The site on this DUF3558 domain-containing protein from Gammaproteobacteria posed a mixed chemical problem. A binder had to cover exposed aromatic side chains while accommodating the acids, amides and arginines among and around them.

Target sequence: MKRALATAMATALLSGAMGSAVFAAEPSLEINACELLTPAEITAAIGLPVDQGRRQDEGMSRDGQYSSTCFWTIEPGKAPDQTAPGRGRRFVILNAQRWPAGRDMAKKFLQAFHESADQGVIANQPVPRKFGDEALWWGDGLAVRKGDVSFGLSVFMPKRGEARTSALEEKLAPQILKRLDRKTAV

Starting 70-residue minibinder: MKAKVTKIEIEEEPEGDRLKVTVTAETSDGRRRRYIAYMLRLDDGSYIPLFFRHPGVMVILFKKLMEEEE

Folding the sequences together gives this model.
């Protein structure tokens, strides 16, 4: 009920001046993260089976983007080794966000990684990578922007005594970008 | 130059099949910023992060997984 903050959304529509065009003039921001990778592609990249994926969308946010999450369990029939790092939890998670067009909000989202490091919320500055229009490795995941779409990808398989690298996420990022290009083409 | 974070408080509240995580960061200039994120509850009772829109909160959630707090 408390999404009566839709009053602010209605005000934004009035600011658009053409309220009758709400459905015809505004493209859907919905995006389905589970359509951006297949279990077969993940298995090919990581060498282990995954389940079919579970969609968990946040939906439209107060910042105006649509956020979709897909989660795949790695080796879904195998009991986790509770003595391993993370209590043996191993998964792939992909979050995809489509932002309102032309407002540079996806760019600001990636910039916030650096700002969070400057403020001490993140211990280290993220490391640039060459994917899409901008990509950052923040230590446990890869964040990528292409136009007004951003995604975050983590292949969470912590290993004892090993620093995380972006190698597995980098194997998967090109396929995600290819599918985003088809879905965001106008 | 931006003020530095000097304190982080984390509050957790079940909301259906999700865990609402409120992260409050206090900076050196006395300002407080509040972020909301969600984790998904799995059938075995553990939680995994849903990516949150603010990068700092996302890092905190992954750190929580490694520290076994659930």
């Amino acid at each position: 009920m408390k999404r009566a903050l839709a009053t602010a959304m209605a005000t934004a529509l009035l600011s658009g001046a053409m309220g009758s065009a709400v459905f015809a003039a505004e493209p859907s921001l919905e995006i389905n993260a589970c359509e951006l990778l297949t279990p077969a592609e993940i298995t090919a990249a990581i060498g282990l089976p995954v389940d079919q994926g579970r969609r968990q969308d946040e939906g439209m946010s107060r910042d105006g983007q649509y956020s979709s999450t897909c989660f795949w369990t790695i080796e879904p029939g195998k009991a986790p080794d509770q003595t391993a790092p993370g209590r043996g939890r191993r998964f792939v998670i992909l979050n995809a966000q489509r932002w309102p067009a032309g407002r540079d909000m996806a760019k600001k989202f990636l910039q916030a990684f650096h700002e969070s490091a400057d403020q001490g919320v993140i211990a280290n500055q993220p490391v640039p990578r060459k994917f899409g229009d901008e990509a950052l490795w923040w230590g446990d995941g890869l964040a990528v922007r292409k136009g007004d779409v951003s995604f975050g990808l983590s292949v969470f398989m912590p290993k004892r005594g090993e620093a995380r690298t972006s190698a597995l996420e980098e194997k998967l990022a090109p396929q995600i970008l290819k599918r985003l290009d088809r879905k965001t083409a106008v | 130059m931006k003020a530095k974070v000097t304190k982080i408080e984390i509050e957790e509240e079940p909301e259906g099949d999700r865990l609402k995580v409120t992260v409050t960061a206090e900076t050196s200039d006395g300002r407080r910023r509040r972020y909301i994120a969600y984790m998904l509850r799995l059938d075995d009772g553990s939680y995994i992060p849903l990516f949150f829109r603010h990068p700092g909160v996302m890092v905190i959630l992954f750190k929580k997984l490694m520290e076994e707090e659930e």

All structures were computed, and each effect reflects a prediction model's score for the interface rather than a measurement. Each mutant was compared with its parent, the best design at that point. Residues belong to the binder unless assigned to the target.

The first mutant was L40I+I48E. L40 had rested against target R54 and Q56, and I48, on the next strand, against target F71 and F91. The pair was predicted to impair binding severely. No reliable pose emerged, but a carboxylate would plausibly be a poor partner for two phenyl rings.

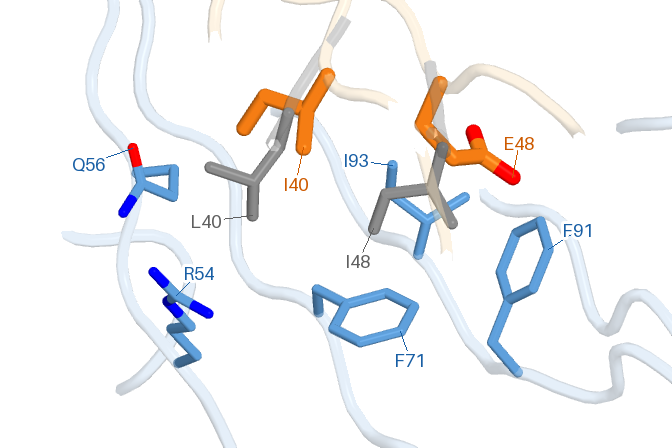
L40I+I48E overlaid on the parent's pose near target R54, Q56, F71 and F91, with old side chains gray, new ones orange and target residues blue. In every panel, a dashed line is a polar contact in that particular model; the text counts only contacts that most of the models share.

F62M+L65M altered the helix, where F62 had touched target W138, D140, S154 and F156, and L65 target R89, F91 and F156. This mutant was expected to be a weaker binder. Its placement was uncertain, though flexible methionines may have fitted this aromatic surface less snugly.

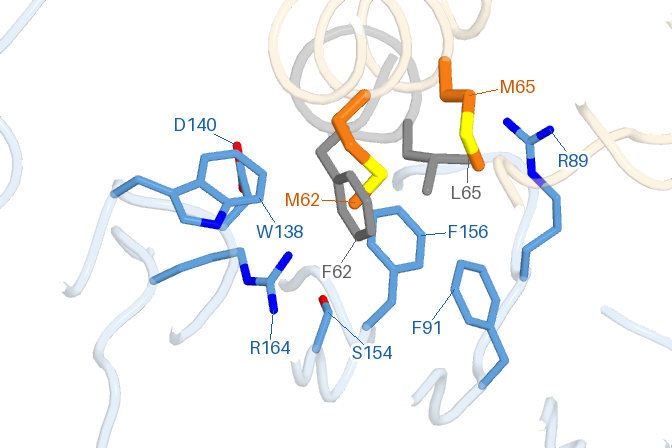
F62M+L65M beside target F91, W138 and F156.

R53F replaced a loop arginine that had formed a salt bridge with target E58 and touched target S61 and Q65. It was inferior by the score. Losing the charge pair was a likely cause, although there was no dependable structure to check.

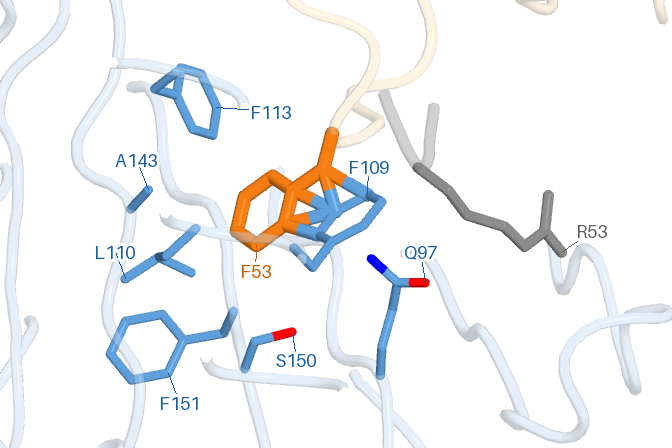
R53F with target Q97, F109 and F113.

In L42S+Y47E, the leucine had contacted target F71, while the tyrosine had only grazed target R89. A much weaker binder was expected. The model could not place it confidently; lost hydrophobic cover was one explanation, but either substitution could have contributed.

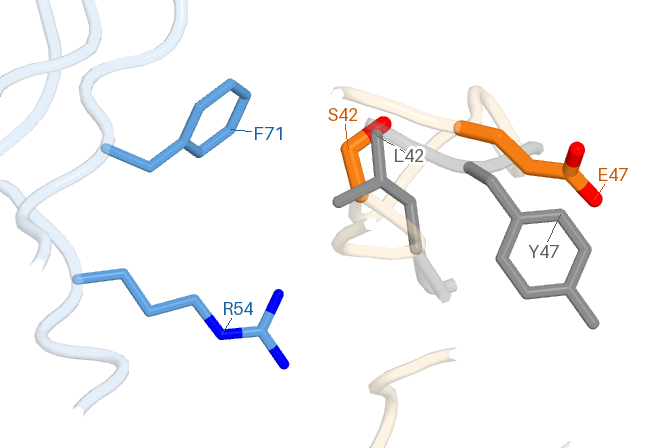
L42S+Y47E with target R54 and F71.

I48T changed only the isoleucine facing target F71 and F91. It was predicted to impair binding. The pose was unresolved, but threonine keeps the branching while being smaller and more polar, which suggested that nonpolar bulk mattered here.

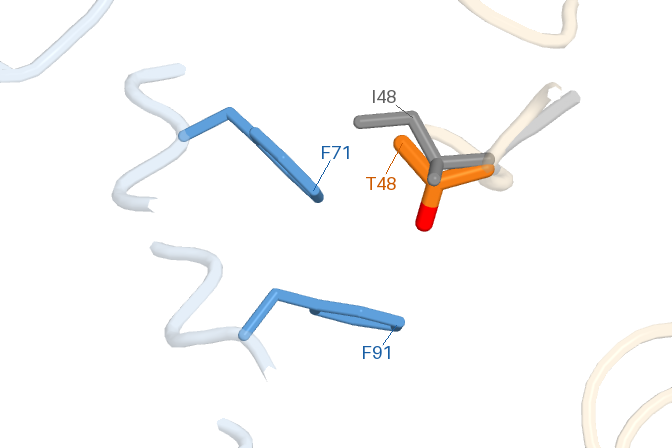
I48T beside target F71 and F91.

S46W+I48Y put an aromatic ring at that same position and another at S46, which had brushed target R89. The score rated this mutant inferior. It gave no trustworthy pose, and I could only suspect that one or both rings were too large.

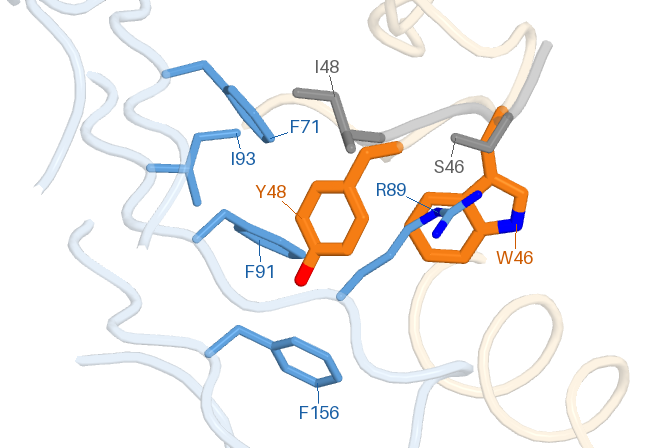
S46W+I48Y near target F71, R89 and F91.

F52W enlarged a loop residue in marginal contact with target E58 and F109. Weaker binding was predicted. With no secure placement for the mutant, the contacts did not explain why.

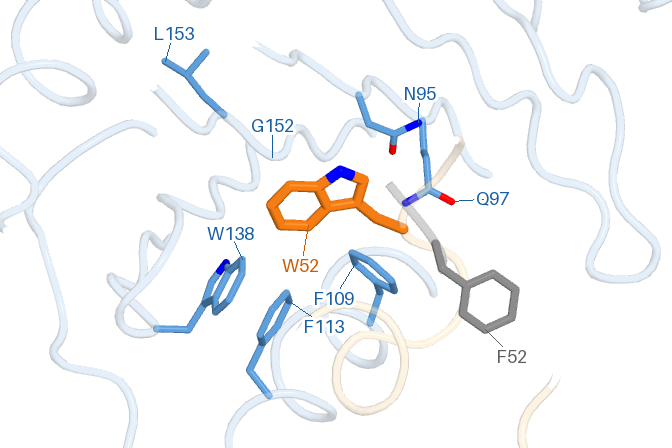
F52W among target N95, Q97, F109 and W138.

M66R exchanged a helix methionine lying against target F156 and P158. It was predicted to improve binding and became the parent. R66 kept both contacts and added a salt bridge to target D140 and a backbone hydrogen bond to target G86, while E68 lost its bond to that glycine. F62 also reached target I93. Arginine probably suited the spot because its aliphatic stem could pack like methionine while its tip paired with the acid.

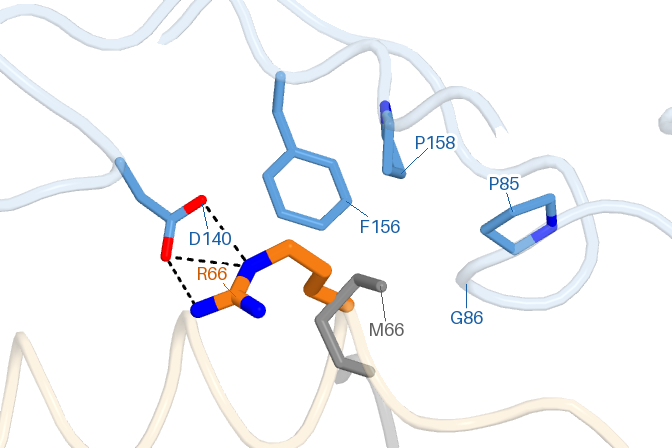
M66R with target G86, D140, F156 and P158.

F52L+R66Y replaced that arginine along with F52, then loosely adjoining target N95, Q97 and F109. The result was far inferior by the score and lacked a reliable pose. Tyrosine could not preserve the salt bridge, although F52L may also have been costly.

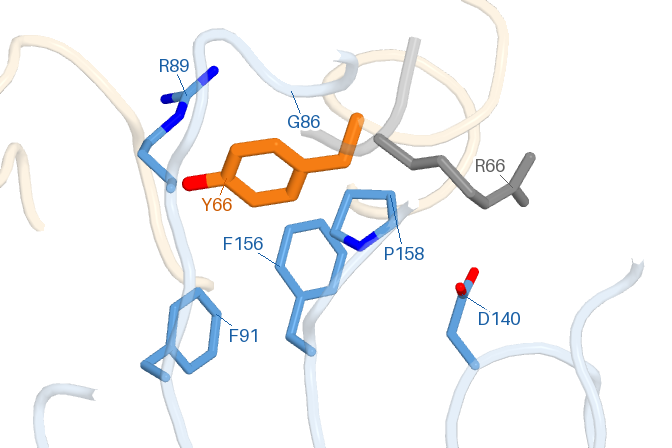
R66Y overlaid on the parent's pose near target D140, F156 and P158.

P49M+F51Y changed a proline that had skimmed target F91 and I93 and a phenylalanine with no consistent contact in this parent. It was expected to be a much weaker binder. No clear pose was found. Proline restricts the backbone, so its removal may have loosened the following loop.

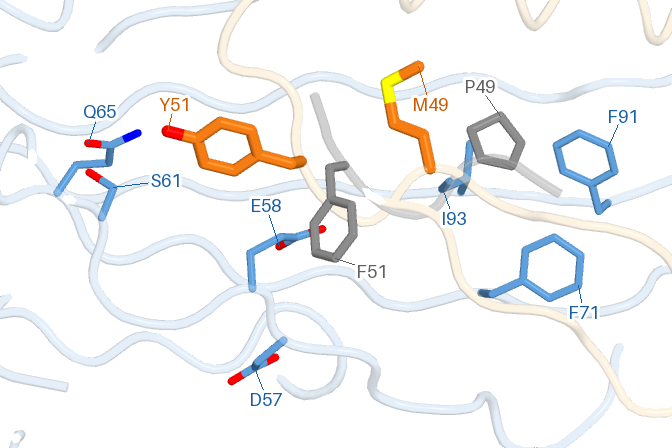
P49M+F51Y with target E58, F71, F91 and I93.

P49Q+F62Y changed the same proline together with F62, which had sat among target F91, I93, W138, D140, S154 and F156. Binding was predicted to be greatly impaired, and the placement was again doubtful. Either a freer backbone or a crowded hydroxyl could have been responsible.

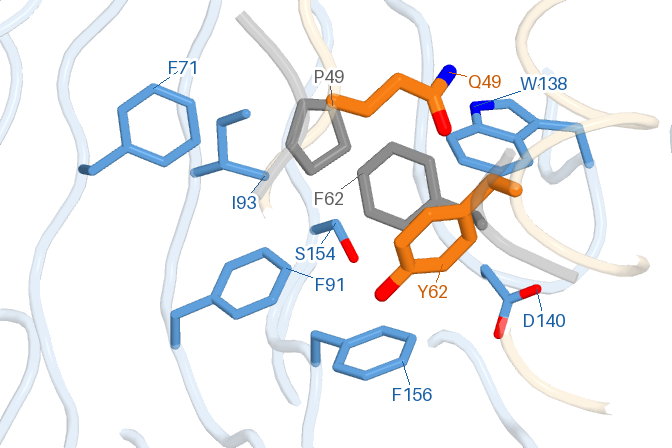
P49Q+F62Y overlaid on the parent's pose near target F91, I93, W138 and F156.

E68F replaced a tail glutamate that had leaned on target R87 and paired with target R89. By the score, it was markedly inferior. F68 still touched target R87, but the salt bridge was gone, as was that between R53 and target E58. New contacts from A3 to target Q119 apparently could not offset the lost charge pairing.

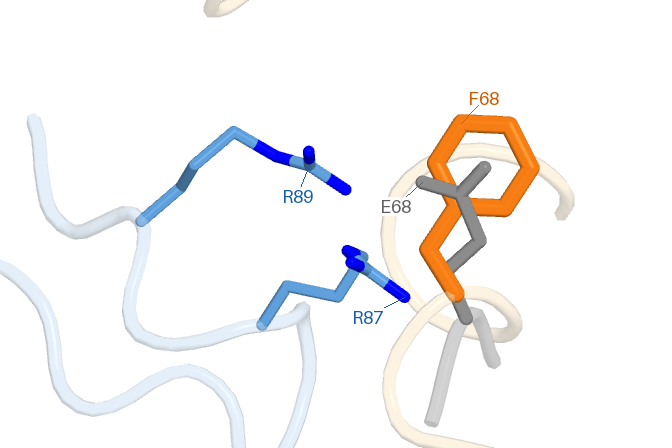
E68F beside target R87 and R89.

In A25M+E69A, the strand alanine had lacked a steady partner, and the glutamate had only brushed target Q82, P85 and R87. This mutant was expected to be a stronger binder and was carried forward. M25 reached target V121, displacing V5 as its partner, and A69 settled against target T83 and R87. D17 paired with target R54, while K2 and A3 hydrogen-bonded to the backbone of target D118 and Q119. Better packing at either substituted position could have explained the gain.

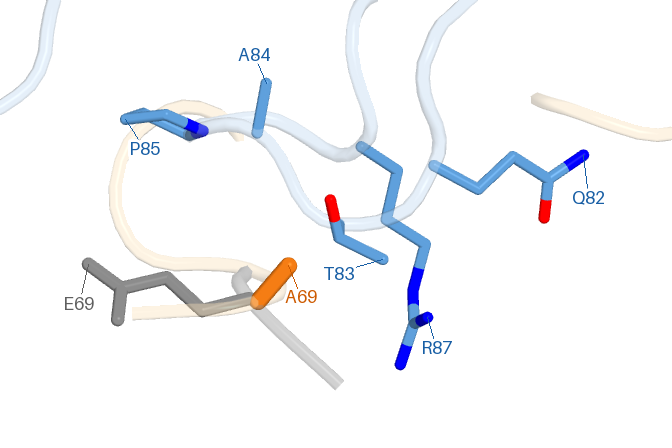
E69A near target Q82, T83, P85 and R87.

D17S+L42F altered the aspartate paired with target R54 and the leucine on target F71. Predicted binding was about unchanged, so the parent stayed. S17 lost the salt bridge, and F42 kept the aromatic contact. Either that bridge was dispensable or the two effects cancelled.

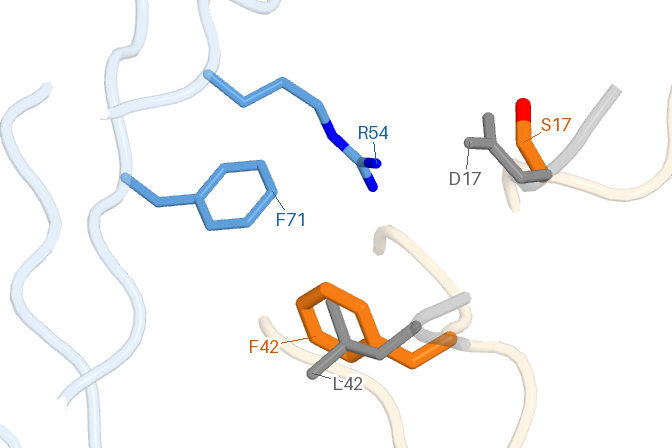
D17S+L42F with target R54 and F71.

F51Y was then tried alone, with F51 now lying against target E58. The score was essentially level, and the substitution was not kept. Y51 instead contacted target I93, N95, W138 and G152. This tolerance cast suspicion on P49M in the earlier pair, although the parents differed.

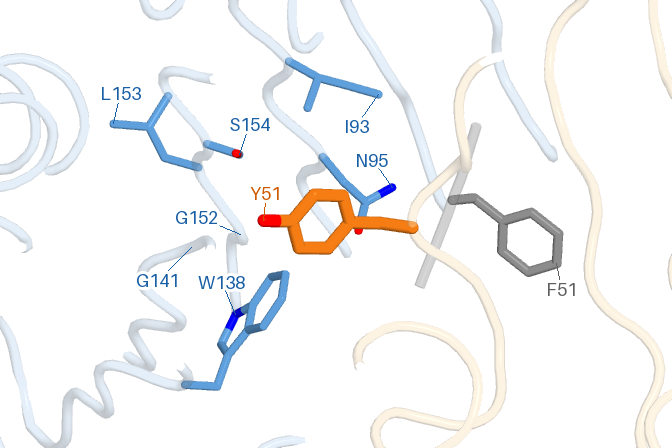
F51Y among target I93, N95, W138 and G152.

A3R+L50A changed two residues whose backbones had bonded to target Q119 and T69, respectively; L50 had also touched target Q56. Binding was expected to be similar, and the parent was retained. A50 kept its hydrogen bond, and V5 took over the bond to target Q119. Backbone contacts probably made these side chains less critical.

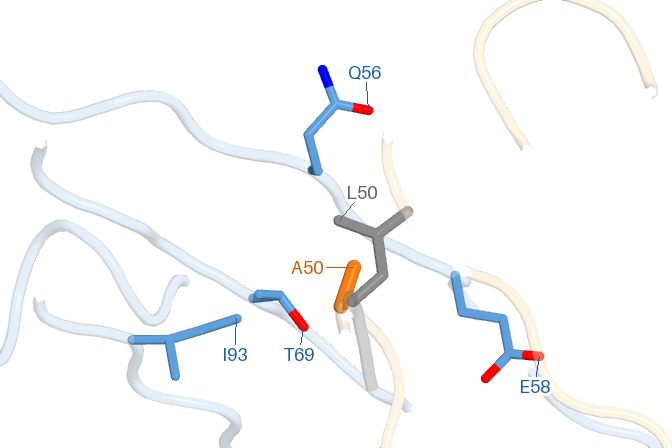
L50A near target Q56 and T69.

M58I+V59A modified neighbouring helix residues that had both contacted target F113 and W138, with V59 also touching target I122. The pair was predicted to improve binding and became the parent. I58 only grazed target W138, while A59 still met target I122 and W138. The backbone of F52 gained hydrogen bonds to target N95 and Q97, so a trimmer helix face may have let the loop seat better.

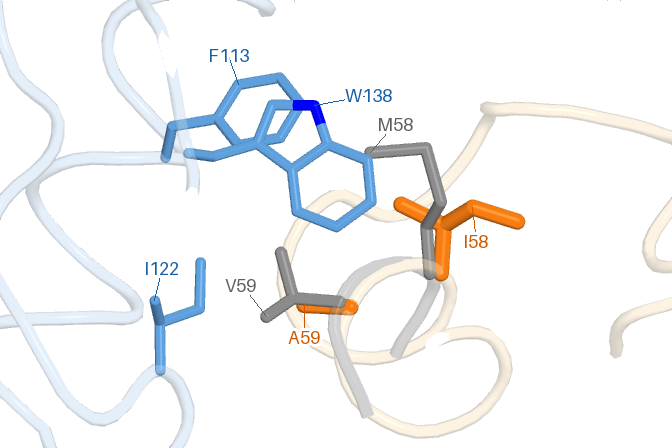
M58I+V59A beside target F113, I122 and W138.

F51Y+R53S changed that loop, where F51 had covered target Q56, D57, E58 and T69, and R53 had paired with target E58. A far weaker binder was expected. Y51 shifted to target N95, W138, G152 and S154, and S53 merely brushed target F109. R18 lost its hydrogen bonds to target Q56 and D57, and F52 its bond to target N95. Since F51Y alone had been neutral in an earlier parent, removing the arginine was the likelier cause.

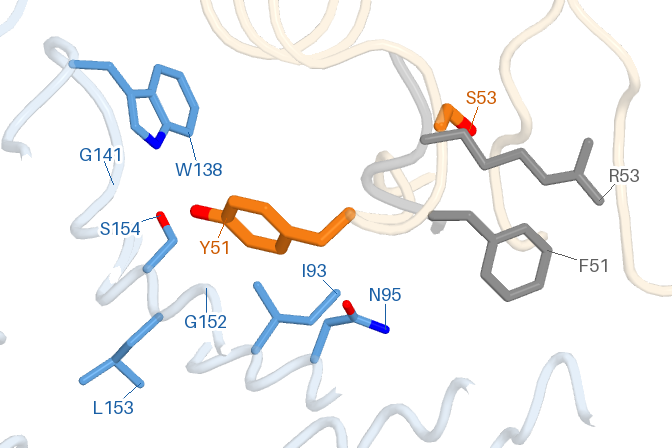
F51Y+R53S with target N95, W138, G152 and S154.

The best design overall carried A25M+M58I+V59A+R66 in place of M66, plus E69A. It had a confidently modelled interface and was far superior to the start by the score.

Final sequence: MKAKVTKIEIEEEPEGDRLKVTVTMETSDGRRRRYIAYMLRLDDGSYIPLFFRHPGVIAILFKKLREEAE

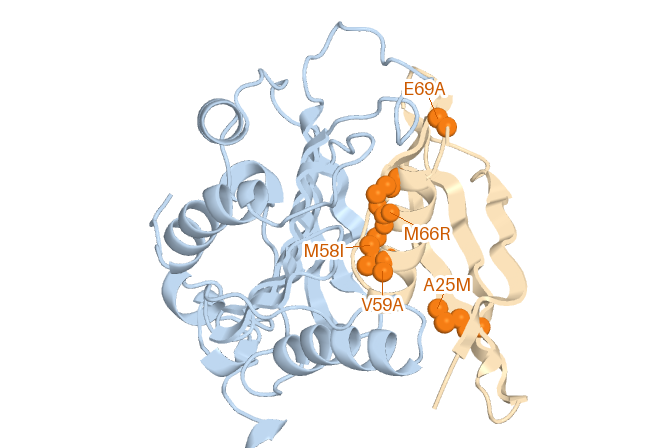
The final complex, with the target pale blue, the binder pale orange and side chains that differ from the start as orange spheres.

The predictions favored a hydrophobic centre bordered by matched charges. That meant a medium-sized aliphatic residue at binder position 48 against target F71 and F91, a nonpolar one at 42, and F62 and L65 over the surface around target F156. Around them, R53 paired with target E58, R66 with target D140, and E68 with target R87 and R89. Shorter side chains at 58 and 59 were favored together, as were M25 and A69, and the backbone of F52 bonded to target N95 and Q97.

Positions 3, 17, 50 and 51 appeared more forgiving. The predictions argued against a polar residue at 48, tryptophan at 52, or trading the charges at 53 and 68 for aromatic rings. Replacing P49, F62 or R66 also looked risky, though that evidence came only from double mutants.